# Reading a minibinder's interface with carbonic anhydrase

The target is a carbonic anhydrase from Pseudomonadota.

Target sequence: MQEIKKLIDGYQRFHRKYFEEQPDVYESLFEQGQSPKFLVISCCDSRVHPAQVMDTVPGDIFVIRNVANLVPINEPDDKLHGTSAAMEFAVKHLEVKHIIVFGHSQCGGIKSLMEGDHLDHKYVFIDPWMEIARSARNKILLEHGDKEFSEQCALCEKASIETSLYNLMTFPWIKDRYDEGKLFIHGWYFDIDTGSLLGKQGEKFIPVKDLAISSK

Starting binder sequence: QRKRNFYELFTELRKIGFTRGDYYDFRDYLMFGGKESQLRDFVKNNFNYSEEMYQLLLELYRYFR

Co-folded model of the target and the binder:
């Protein structure tokens, strides 16, 4: 199959790059283990892989991917919590310095949330998962109910980042580190249309190049 | 005078019937700029009110501040 061959060819280029041409990267990772400074919580969307967007090398970032880049609340029960477990590993074990909630434009999960319930589009896993962002949906419908649907989706994508930032604080080992100045929390937004990368500053999203200038 | 964390508060809220859906309604209140002074009325209007629930939600409100 030609589609599978494309992946195998890509792996062969990856292997040549990191195991023949630049062996130091994986030698260091093998001998010392990983030590990323960043946890990135991103969407599964095939257009927005954080390692590609941020041009990182292996070991630079610890990545969680889920539908709509959401953070659930802290519920340490007997149930399985993949996103929460990966967050705990990143924060407690790897001791990352930064968490980035990495949202994006044209998000299919947010679009599904904004469309609401339909008999023909009932999802047994996505719909309850997207309830995490219900507050964002309600805010956009209340404040921007007269806007075009696509504009409402774009606004909700940004508002859902705020919901996830709130939910990070429901984890005591995040809240404590944040309050002590040992852990920094960021909301970023990638616009697929323009290639622009925005960061949350207060209530606004501004280009990340302007954040780096203002942080000085 | 130790402040309870989110898990401790949410656990107590669940014991008195507070659901995950109720938490999302409470988070709406936070995201829309709900004031502490109006929280009691919000709880009365949106949940099966008890003084215990109000006091737990007041603690939770302050946790996010």
């Amino acid at each position: 199959m030609q589609e599978i061959k494309k992946l195998i060819d890509g792996y062969q280029r990856f292997h040549r790059k990191y195991f023949e041409e630049q062996p130091d990267v994986y030698e260091s990772l093998f001998e010392q283990g990983q030590s990323p400074k960043f946890l990135v919580i991103s969407c599964c969307d095939s257009r927005v892989h954080p390692a590609q967007v941020m041009d990182t090398v292996p070991g630079d970032i610890f990545v969680i991917r889920n539908v709509a880049n959401l953070v659930p609340i802290n519920e340490p029960d007997d149930k399985l919590h993949g996103t929460s477990a990966a967050m705990e590993f990143a924060v407690k074990h790897l001791e990352v310095k930064h968490i980035i909630v990495f949202g994006h434009s044209q998000c299919g999960g947010i679009k599904s949330l904004m469309e609401g319930d339909h008999l023909d589009h009932k999802y047994v896993f996505i719909d309850p998962w997207m309830e995490i962002a219900r507050s964002a949906r309600n805010k956009i419908l209340l404040e921007h109910g007269d806007k075009e649907f696509s504009e409402q989706c774009a606004l909700c994508e940004k508002a859902s980042i705020e919901t996830s930032l709130y939910n990070l604080m429901t984890f005591p080992w995040i809240k404590d580190r944040y309050d002590e100045g040992k852990l920094f929390i960021h909301g970023w937004y990638f616009d697929i249309d323009t290639g622009s990368l925005l960061g949350k500053q207060g209530e606004k999203f501004i280009p990340v190049k302007d954040l780096a200038i203002s942080s000085k | 005078q130790r402040k309870r964390n989110f898990y401790e508060l949410f656990t107590e809220l669940r014991k008195i019937g507070f659901t995950r859906g109720d938490y999302y309604d409470f988070r709406d209140y936070l995201m829309f700029g709900g004031k502490e002074s109006q929280l009691r009325d919000f709880v009365k209007n949106n949940f099966n009110y008890s003084e215990e629930m109000y006091q737990l939600l007041l603690e939770l409100y302050r946790y996010f501040r």

Every structure and every effect on binding described here is computed rather than measured.

## The start of the binder's helix 1

Trial 1. What is the expected effect on affinity of tryptophan in place of the binder's Phe6?

Prediction: An increase. The starting design cannot be placed reliably on the target. In the variant, Trp6 rests against the target's Ile73, Asn74 and Thr170 and hydrogen bonds to the Asn74 backbone. Tryptophan offers a broader ring than phenylalanine and adds an NH donor, which probably helps locate the binder on this loop. The variant becomes the baseline, the design against which the next changes are compared.

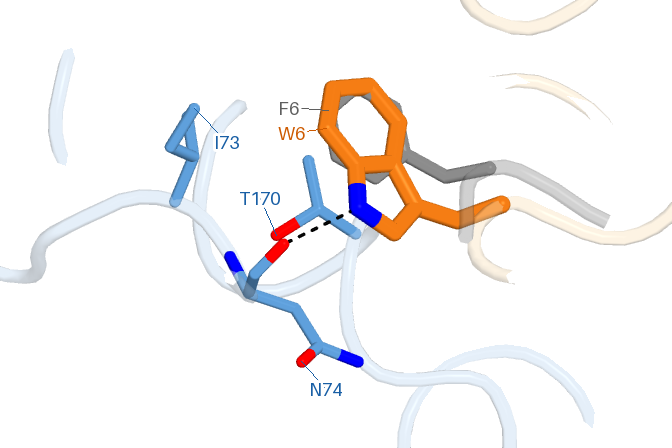
Tryptophan in place of Phe6, with the old side chain gray, the new one orange, and the target's Ile73, Asn74 and Thr170 blue. Only one of the repeated predictions is pictured each time, with dashes for its possible hydrogen bonds; only those that persist from model to model count as bonds in the text.

## Helix 2 and the contacts around it

Trial 2. Does glutamine in place of the binder's Asp25 raise, lower or preserve predicted binding?

Prediction: It lowers it. Asp25, on helix 2, forms a salt bridge with the target's Arg134. Neutral glutamine cannot supply that charge pairing, which may be why the variant has no dependable placement. Asp25 stays.

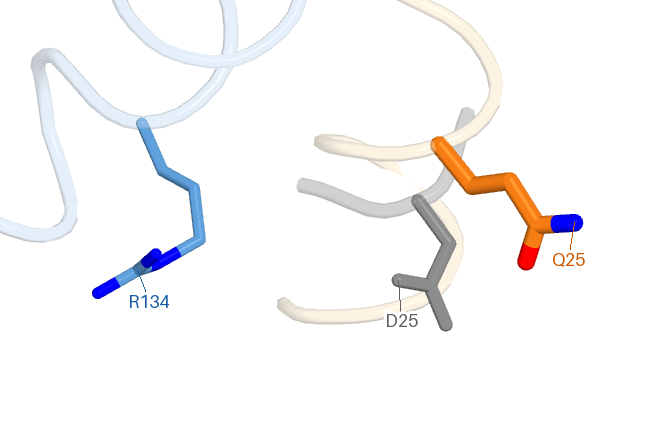
Glutamine in place of Asp25, with the target's Arg134.

Trial 3. True or false: would valine in place of the binder's Asp28 outperform the baseline?

Prediction: False, it would underperform. Asp28 hydrogen bonds to Ser135 and Asn138 on a target helix. Valine still touches Ser135 but gives up those bonds, and the binder's Trp6 and Tyr23 lose hydrogen bonds too. Its short, branched side chain seems to offer too little in return, despite new contacts elsewhere. The baseline stands.

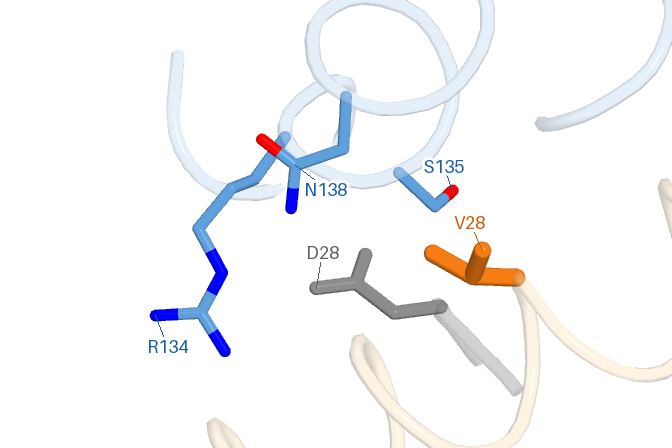
Valine in place of Asp28, with the target's Arg134, Ser135 and Asn138.

Trial 4. How is affinity expected to change when the binder has aspartate in place of Phe10, tyrosine in place of Phe32 and tryptophan in place of Tyr63?

Prediction: A large decrease. In the baseline, Phe10 on helix 1 covers the target's Ile73, Phe32 on helix 2 meets its Asn138, Lys139 and Leu142, and Tyr63 on helix 4 meets its Met169 and Lys175. The variant's position is too uncertain to read contacts from. A charge beside nonpolar Ile73 could be costly, but no single change can be blamed. None is kept.

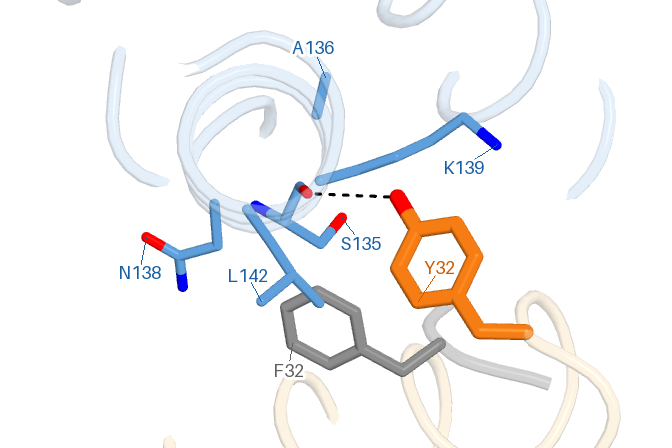
Tyrosine in place of Phe32, with the target's Asn138, Lys139 and Leu142.

Trial 5. Is predicted binding raised, lowered or preserved by leucine in place of the binder's Arg27?

Prediction: It is raised greatly. Arg27 lies against the target's Ser135 and Tyr166. Leucine keeps these neighbours and adds Thr163, while the binder's Leu30 settles onto the target's Tyr166. This spot between target helices appears to suit a compact hydrophobic group better than a long, charged one that is costly to withdraw from water. Leu27 joins Trp6 in the baseline.

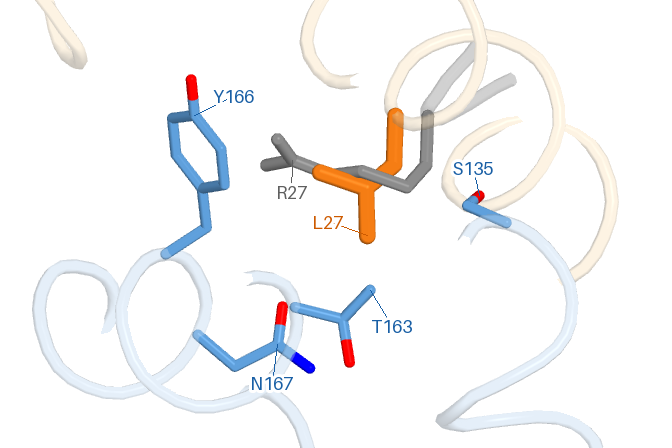
Leucine in place of Arg27, with the target's Ser135, Thr163, Tyr166 and Asn167.

Trial 6. True or false: would leucine in place of the binder's Asp28 beat the baseline?

Prediction: False, the two would roughly tie. Leucine forfeits aspartate's hydrogen bonds but spreads across the target's Ser135, Asn138 and Lys139. It reaches farther than valine does, so its packing may be enough to repay the lost bonds. The baseline keeps Asp28.

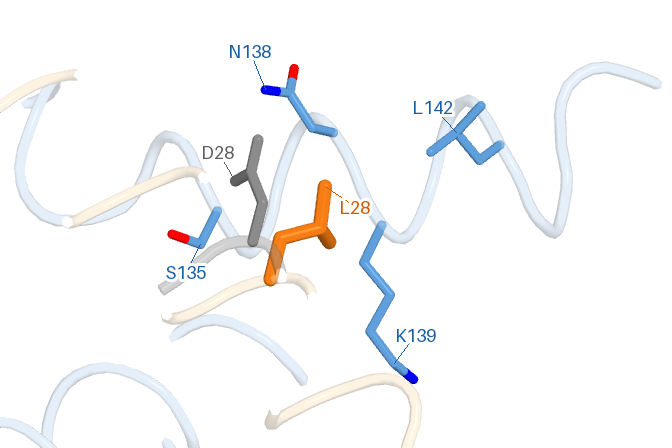
Leucine in place of Asp28, with the target's Ser135, Asn138, Lys139 and Leu142.

Trial 7. What should happen to affinity with isoleucine in place of the binder's Tyr24?

Prediction: A decrease. Tyr24 lies across the target's Glu131, Ile132 and Arg134, and its backbone hydrogen bonds to Ser135. Isoleucine retains all of this except the contact with Ile132, suggesting that the ring's reach matters. Tyr24 remains.

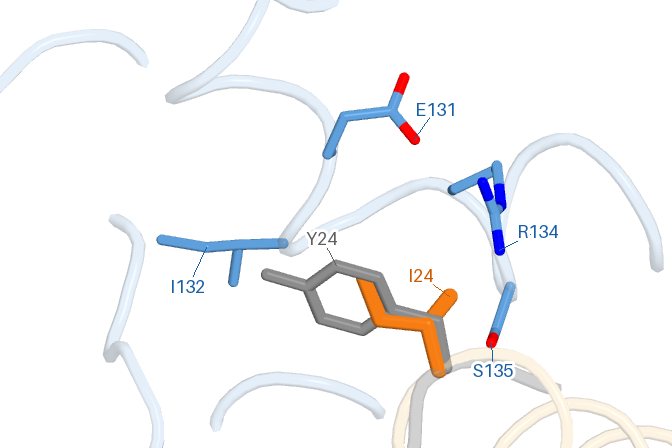
Isoleucine in place of Tyr24, with the target's Glu131, Ile132, Arg134 and Ser135.

## The target's Ile73 loop and neighbouring helices

Trial 8. Does the binder's predicted affinity rise, fall or hold with aspartate in place of Tyr7, tyrosine in place of Phe10 and leucine in place of Asp28?

Prediction: It rises. Where Tyr7 touches the target's Pro76, Asp7 hydrogen bonds to its Asn74 and contacts its Pro172. Tyr10 keeps a ring against the target's Ile73 and Glu75 and adds a hydrogen bond to Glu75. Leu28 again trades hydrogen bonds for packing. Since that change alone is neutral, the gain probably involves the new polar contacts from helix 1, though their shares cannot be separated. All three changes enter the baseline.

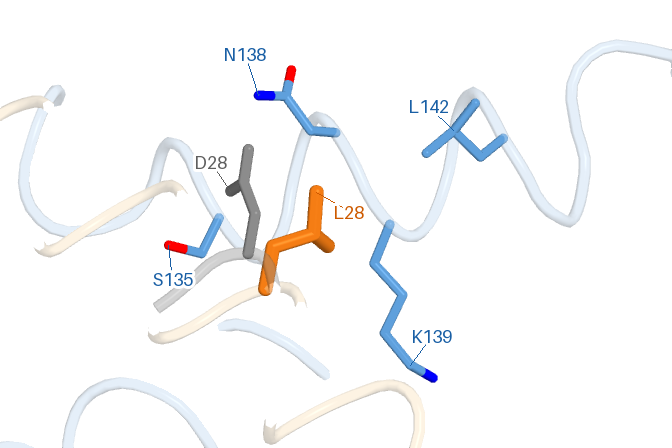
Leucine in place of Asp28, shown beside the target's Ser135, Asn138, Lys139 and Leu142.

Trial 9. True or false: would a binder with tryptophan in place of Tyr24, tryptophan in place of Tyr63 and tyrosine in place of Phe64 outperform the baseline?

Prediction: False, it would fall far short. Trp24 keeps the old contacts and also reaches the target's Ile73. On helix 4, Trp63 loses hold of the target's Met169, and Tyr64 of its Thr170, although each forms a new hydrogen bond. The binder's Tyr23 also loses its bond to the target's Asn167. Together, the bulkier side chains may disturb a close fit. All are dropped.

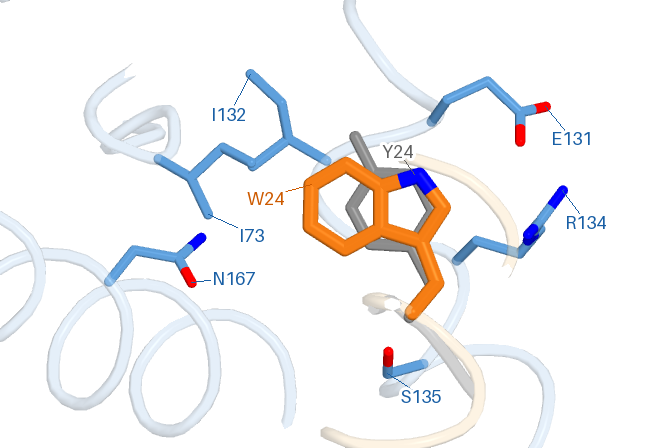
Tryptophan in place of Tyr24, with the target's Ile73, Glu131, Ile132, Arg134 and Ser135.

Trial 10. What affinity change is expected from arginine in place of the binder's Tyr23?

Prediction: A large decrease. Tyr23, on helix 2, sits against the target's Ile73 and hydrogen bonds to its Asn167. Arginine still touches Ile73 but exchanges that bond for a salt bridge with the target's Glu75, and the binder's Tyr10 loses its grip on the loop. The new charge pair apparently displaces more than it contributes. Tyr23 stays.

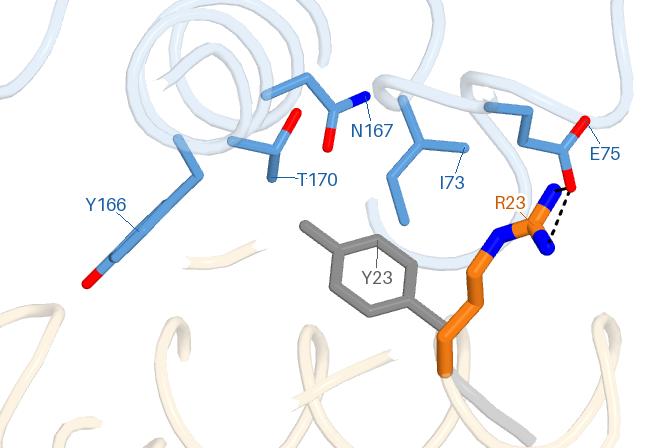
Arginine in place of Tyr23, with the target's Ile73, Glu75 and Asn167.

Trial 11. Does tyrosine in place of the binder's Phe32 raise, lower or preserve predicted binding?

Prediction: It preserves it. Phe32 now contacts the target's Lys139, Leu142 and Glu143, whereas tyrosine touches only Glu143. A salt bridge between the binder's Asp25 and the target's Arg134 reappears and may compensate. This tolerance hints that the other changes drive the loss in trial 4, although the baseline there differs. Phe32 is retained.

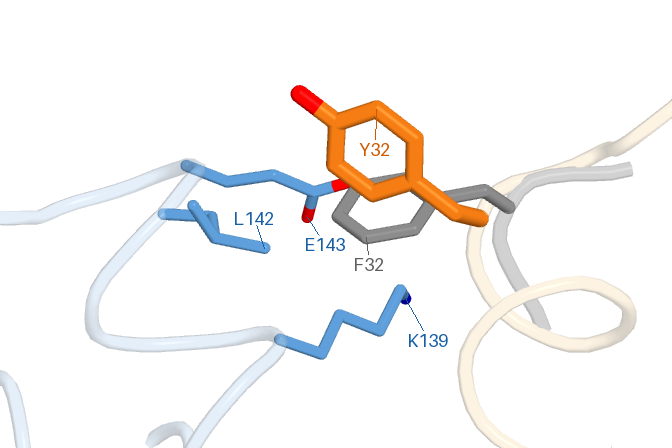
Tyrosine in place of Phe32, with the target's Lys139, Leu142 and Glu143.

## Around the target's Tyr166 and Asn167

Trial 12. True or false: would tryptophan in place of the binder's Leu30 improve on the baseline?

Prediction: False, it would underperform. Like leucine, tryptophan leans on the target's Tyr166, and it adds a hydrogen bond there. Next door, however, the binder's Met31 loses contact with the target's Ala136, Ala159 and Glu162. The large ring may keep its neighbour from seating fully. Leu30 stays.

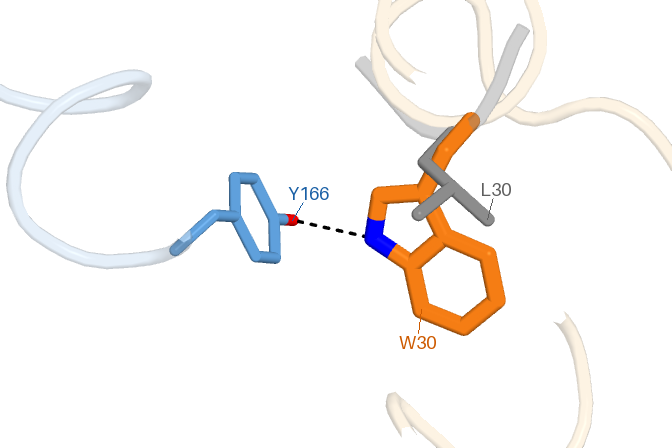
Tryptophan in place of Leu30, with the target's Tyr166.

Trial 13. What is the expected effect on affinity of valine in place of the binder's Tyr23?

Prediction: A large decrease. Valine touches the target's Ile73 but has no hydroxyl to offer Asn167. The binder's Tyr24 also comes away from the target's Glu131, Arg134 and Ser135. Arginine and valine both keep Ile73 and both fare poorly, so this position seems to need tyrosine's combination of ring and polar tip. The baseline is unchanged.

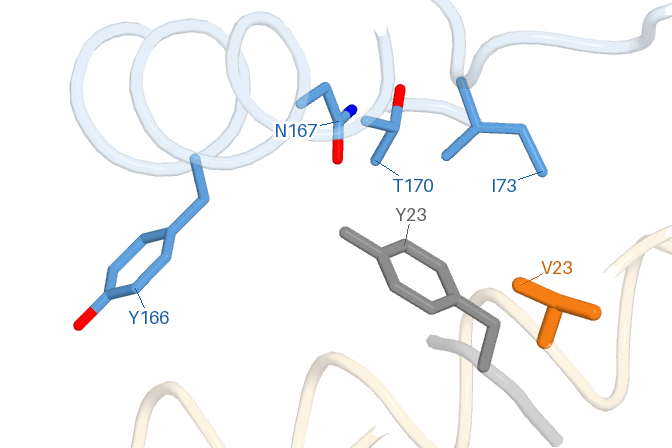
Valine in place of Tyr23, with the target's Ile73, Tyr166, Asn167 and Thr170.

## The target's Glu75 and the helix bearing Tyr166 and Met169

Trial 14. Is predicted binding raised, lowered or preserved when the binder has phenylalanine in place of Tyr10 and aspartate in place of both Tyr63 and Phe64?

Prediction: It is lowered. Phe10 keeps the target's Ile73 but loses Glu75. Asp63 gives up the target's Met169 and only grazes its Lys175, while Asp64 keeps its Tyr166 but not Met169 or Thr170. Short, charged side chains are plausibly poor cover for this partly nonpolar surface, though the missing hydroxyl at position 10 may also count. None is adopted.

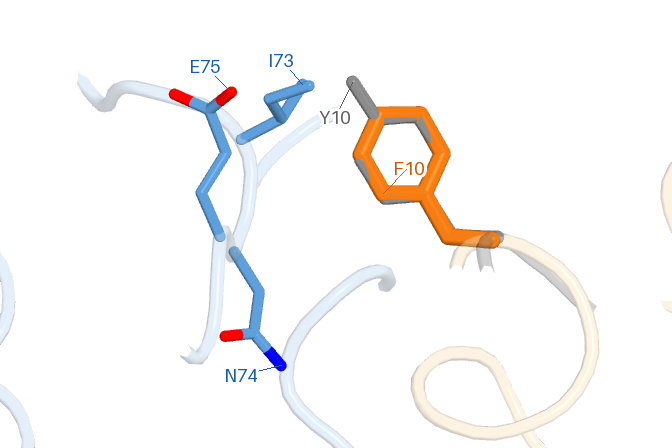
Phenylalanine in place of Tyr10, with the target's Ile73, Asn74 and Glu75.

Trial 15. True or false: would a binder with arginine in place of Tyr10 and glutamine in place of both Arg20 and Tyr63 beat the baseline?

Prediction: False, it would do far worse. In the baseline, the target's Glu75 takes a hydrogen bond from Tyr10 and forms a salt bridge with Arg20 on helix 2, while Tyr63 bonds to the backbone of the target's Met169. The variant yields no trustworthy bound arrangement. Disturbing these anchors together is a likely cause, but their separate effects are unresolved. The baseline stands.

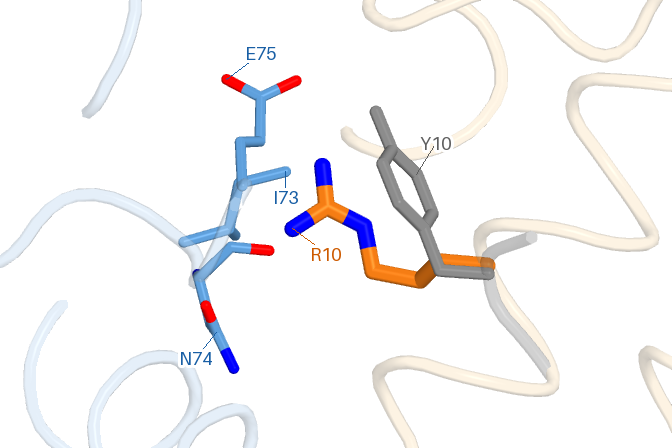
Arginine in place of Tyr10, with the variant laid onto the baseline's pose beside the target's Ile73, Asn74 and Glu75.

Trial 16. How should affinity respond to glutamate in place of the binder's Arg20?

Prediction: With a large decrease. Glutamate touches the target's Ile73, but puts a negative charge near its Glu75, where arginine supplies a salt bridge. The binder's Trp6 and Asp7 also lose their hydrogen bonds to the target's Asn74. Repulsion probably loosens the hold on the whole loop. Arg20 stays.

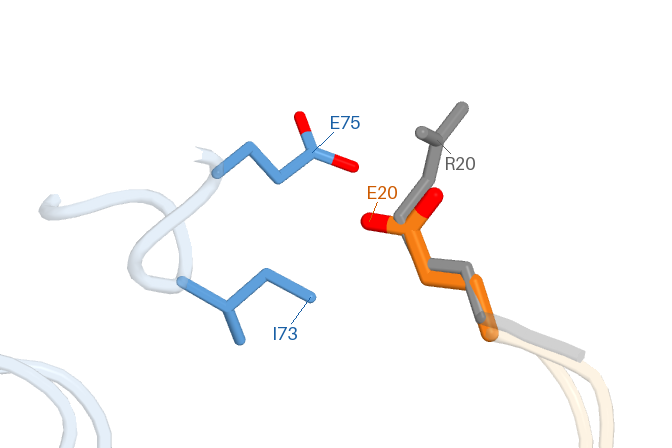
Glutamate in place of Arg20, with the target's Ile73 and Glu75.

Trial 17. Does methionine in place of the binder's Leu30 raise, lower or preserve predicted binding?

Prediction: It preserves it. Methionine rests on the target's Tyr166 as leucine does, without the losses nearby that accompany tryptophan. A medium-sized hydrophobic side chain seems sufficient here. The baseline keeps Leu30.

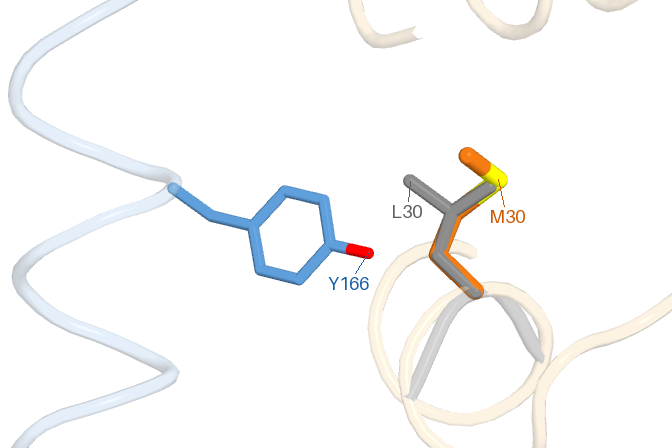
Methionine in place of Leu30, with the target's Tyr166.

## The whole interface

The best design overall comes from trial 8 and differs from the start by Trp6, Asp7, Tyr10, Leu27 and Leu28. It is predicted to bind far better than the starting design, and its interface is modelled with confidence.

Final binder sequence: QRKRNWDELYTELRKIGFTRGDYYDFLLYLMFGGKESQLRDFVKNNFNYSEEMYQLLLELYRYFR

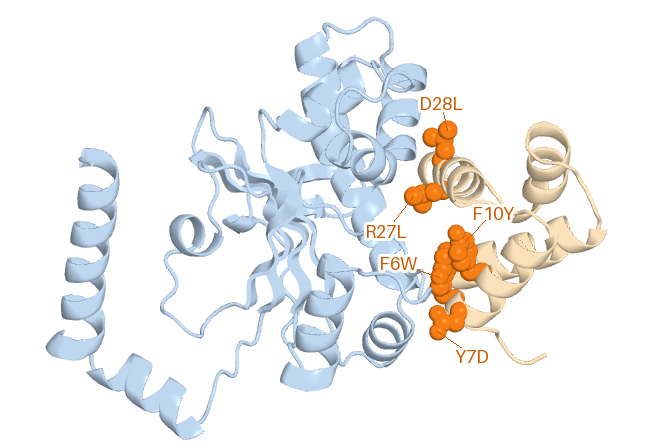
The final complex, with the target pale blue, the binder pale orange and the side chains that differ from the start as orange spheres.

At the target's loop from Ile73 to Glu75, the predictions favor aromatic side chains that also hydrogen bond. The binder's Trp6, Tyr10 and Tyr23 all cover Ile73 while bonding to the target's Asn74, Glu75 and Asn167, respectively. A positive residue at binder position 20 complements Glu75, and a small polar one at position 7 may help.

Along the target's helices, they favor a compact hydrophobic residue at binder position 27, tyrosine at 24, leucine or methionine at 30, and room for Met31 to sit deeply. Aspartate is preferred to glutamine at 25, facing the target's Arg134. The binder's Tyr63 and Phe64 look worth keeping, though the evidence comes only from combined changes. Position 28 accepts aspartate or leucine, and position 32 phenylalanine or tyrosine.

The predictions argue against a negative charge at binder position 20, arginine at 23 or 27, short branched side chains at 23, 24 or 28, and a bulky ring at 30. They favor a new hydrogen bond or salt bridge most when it leaves the neighbouring anchors in place.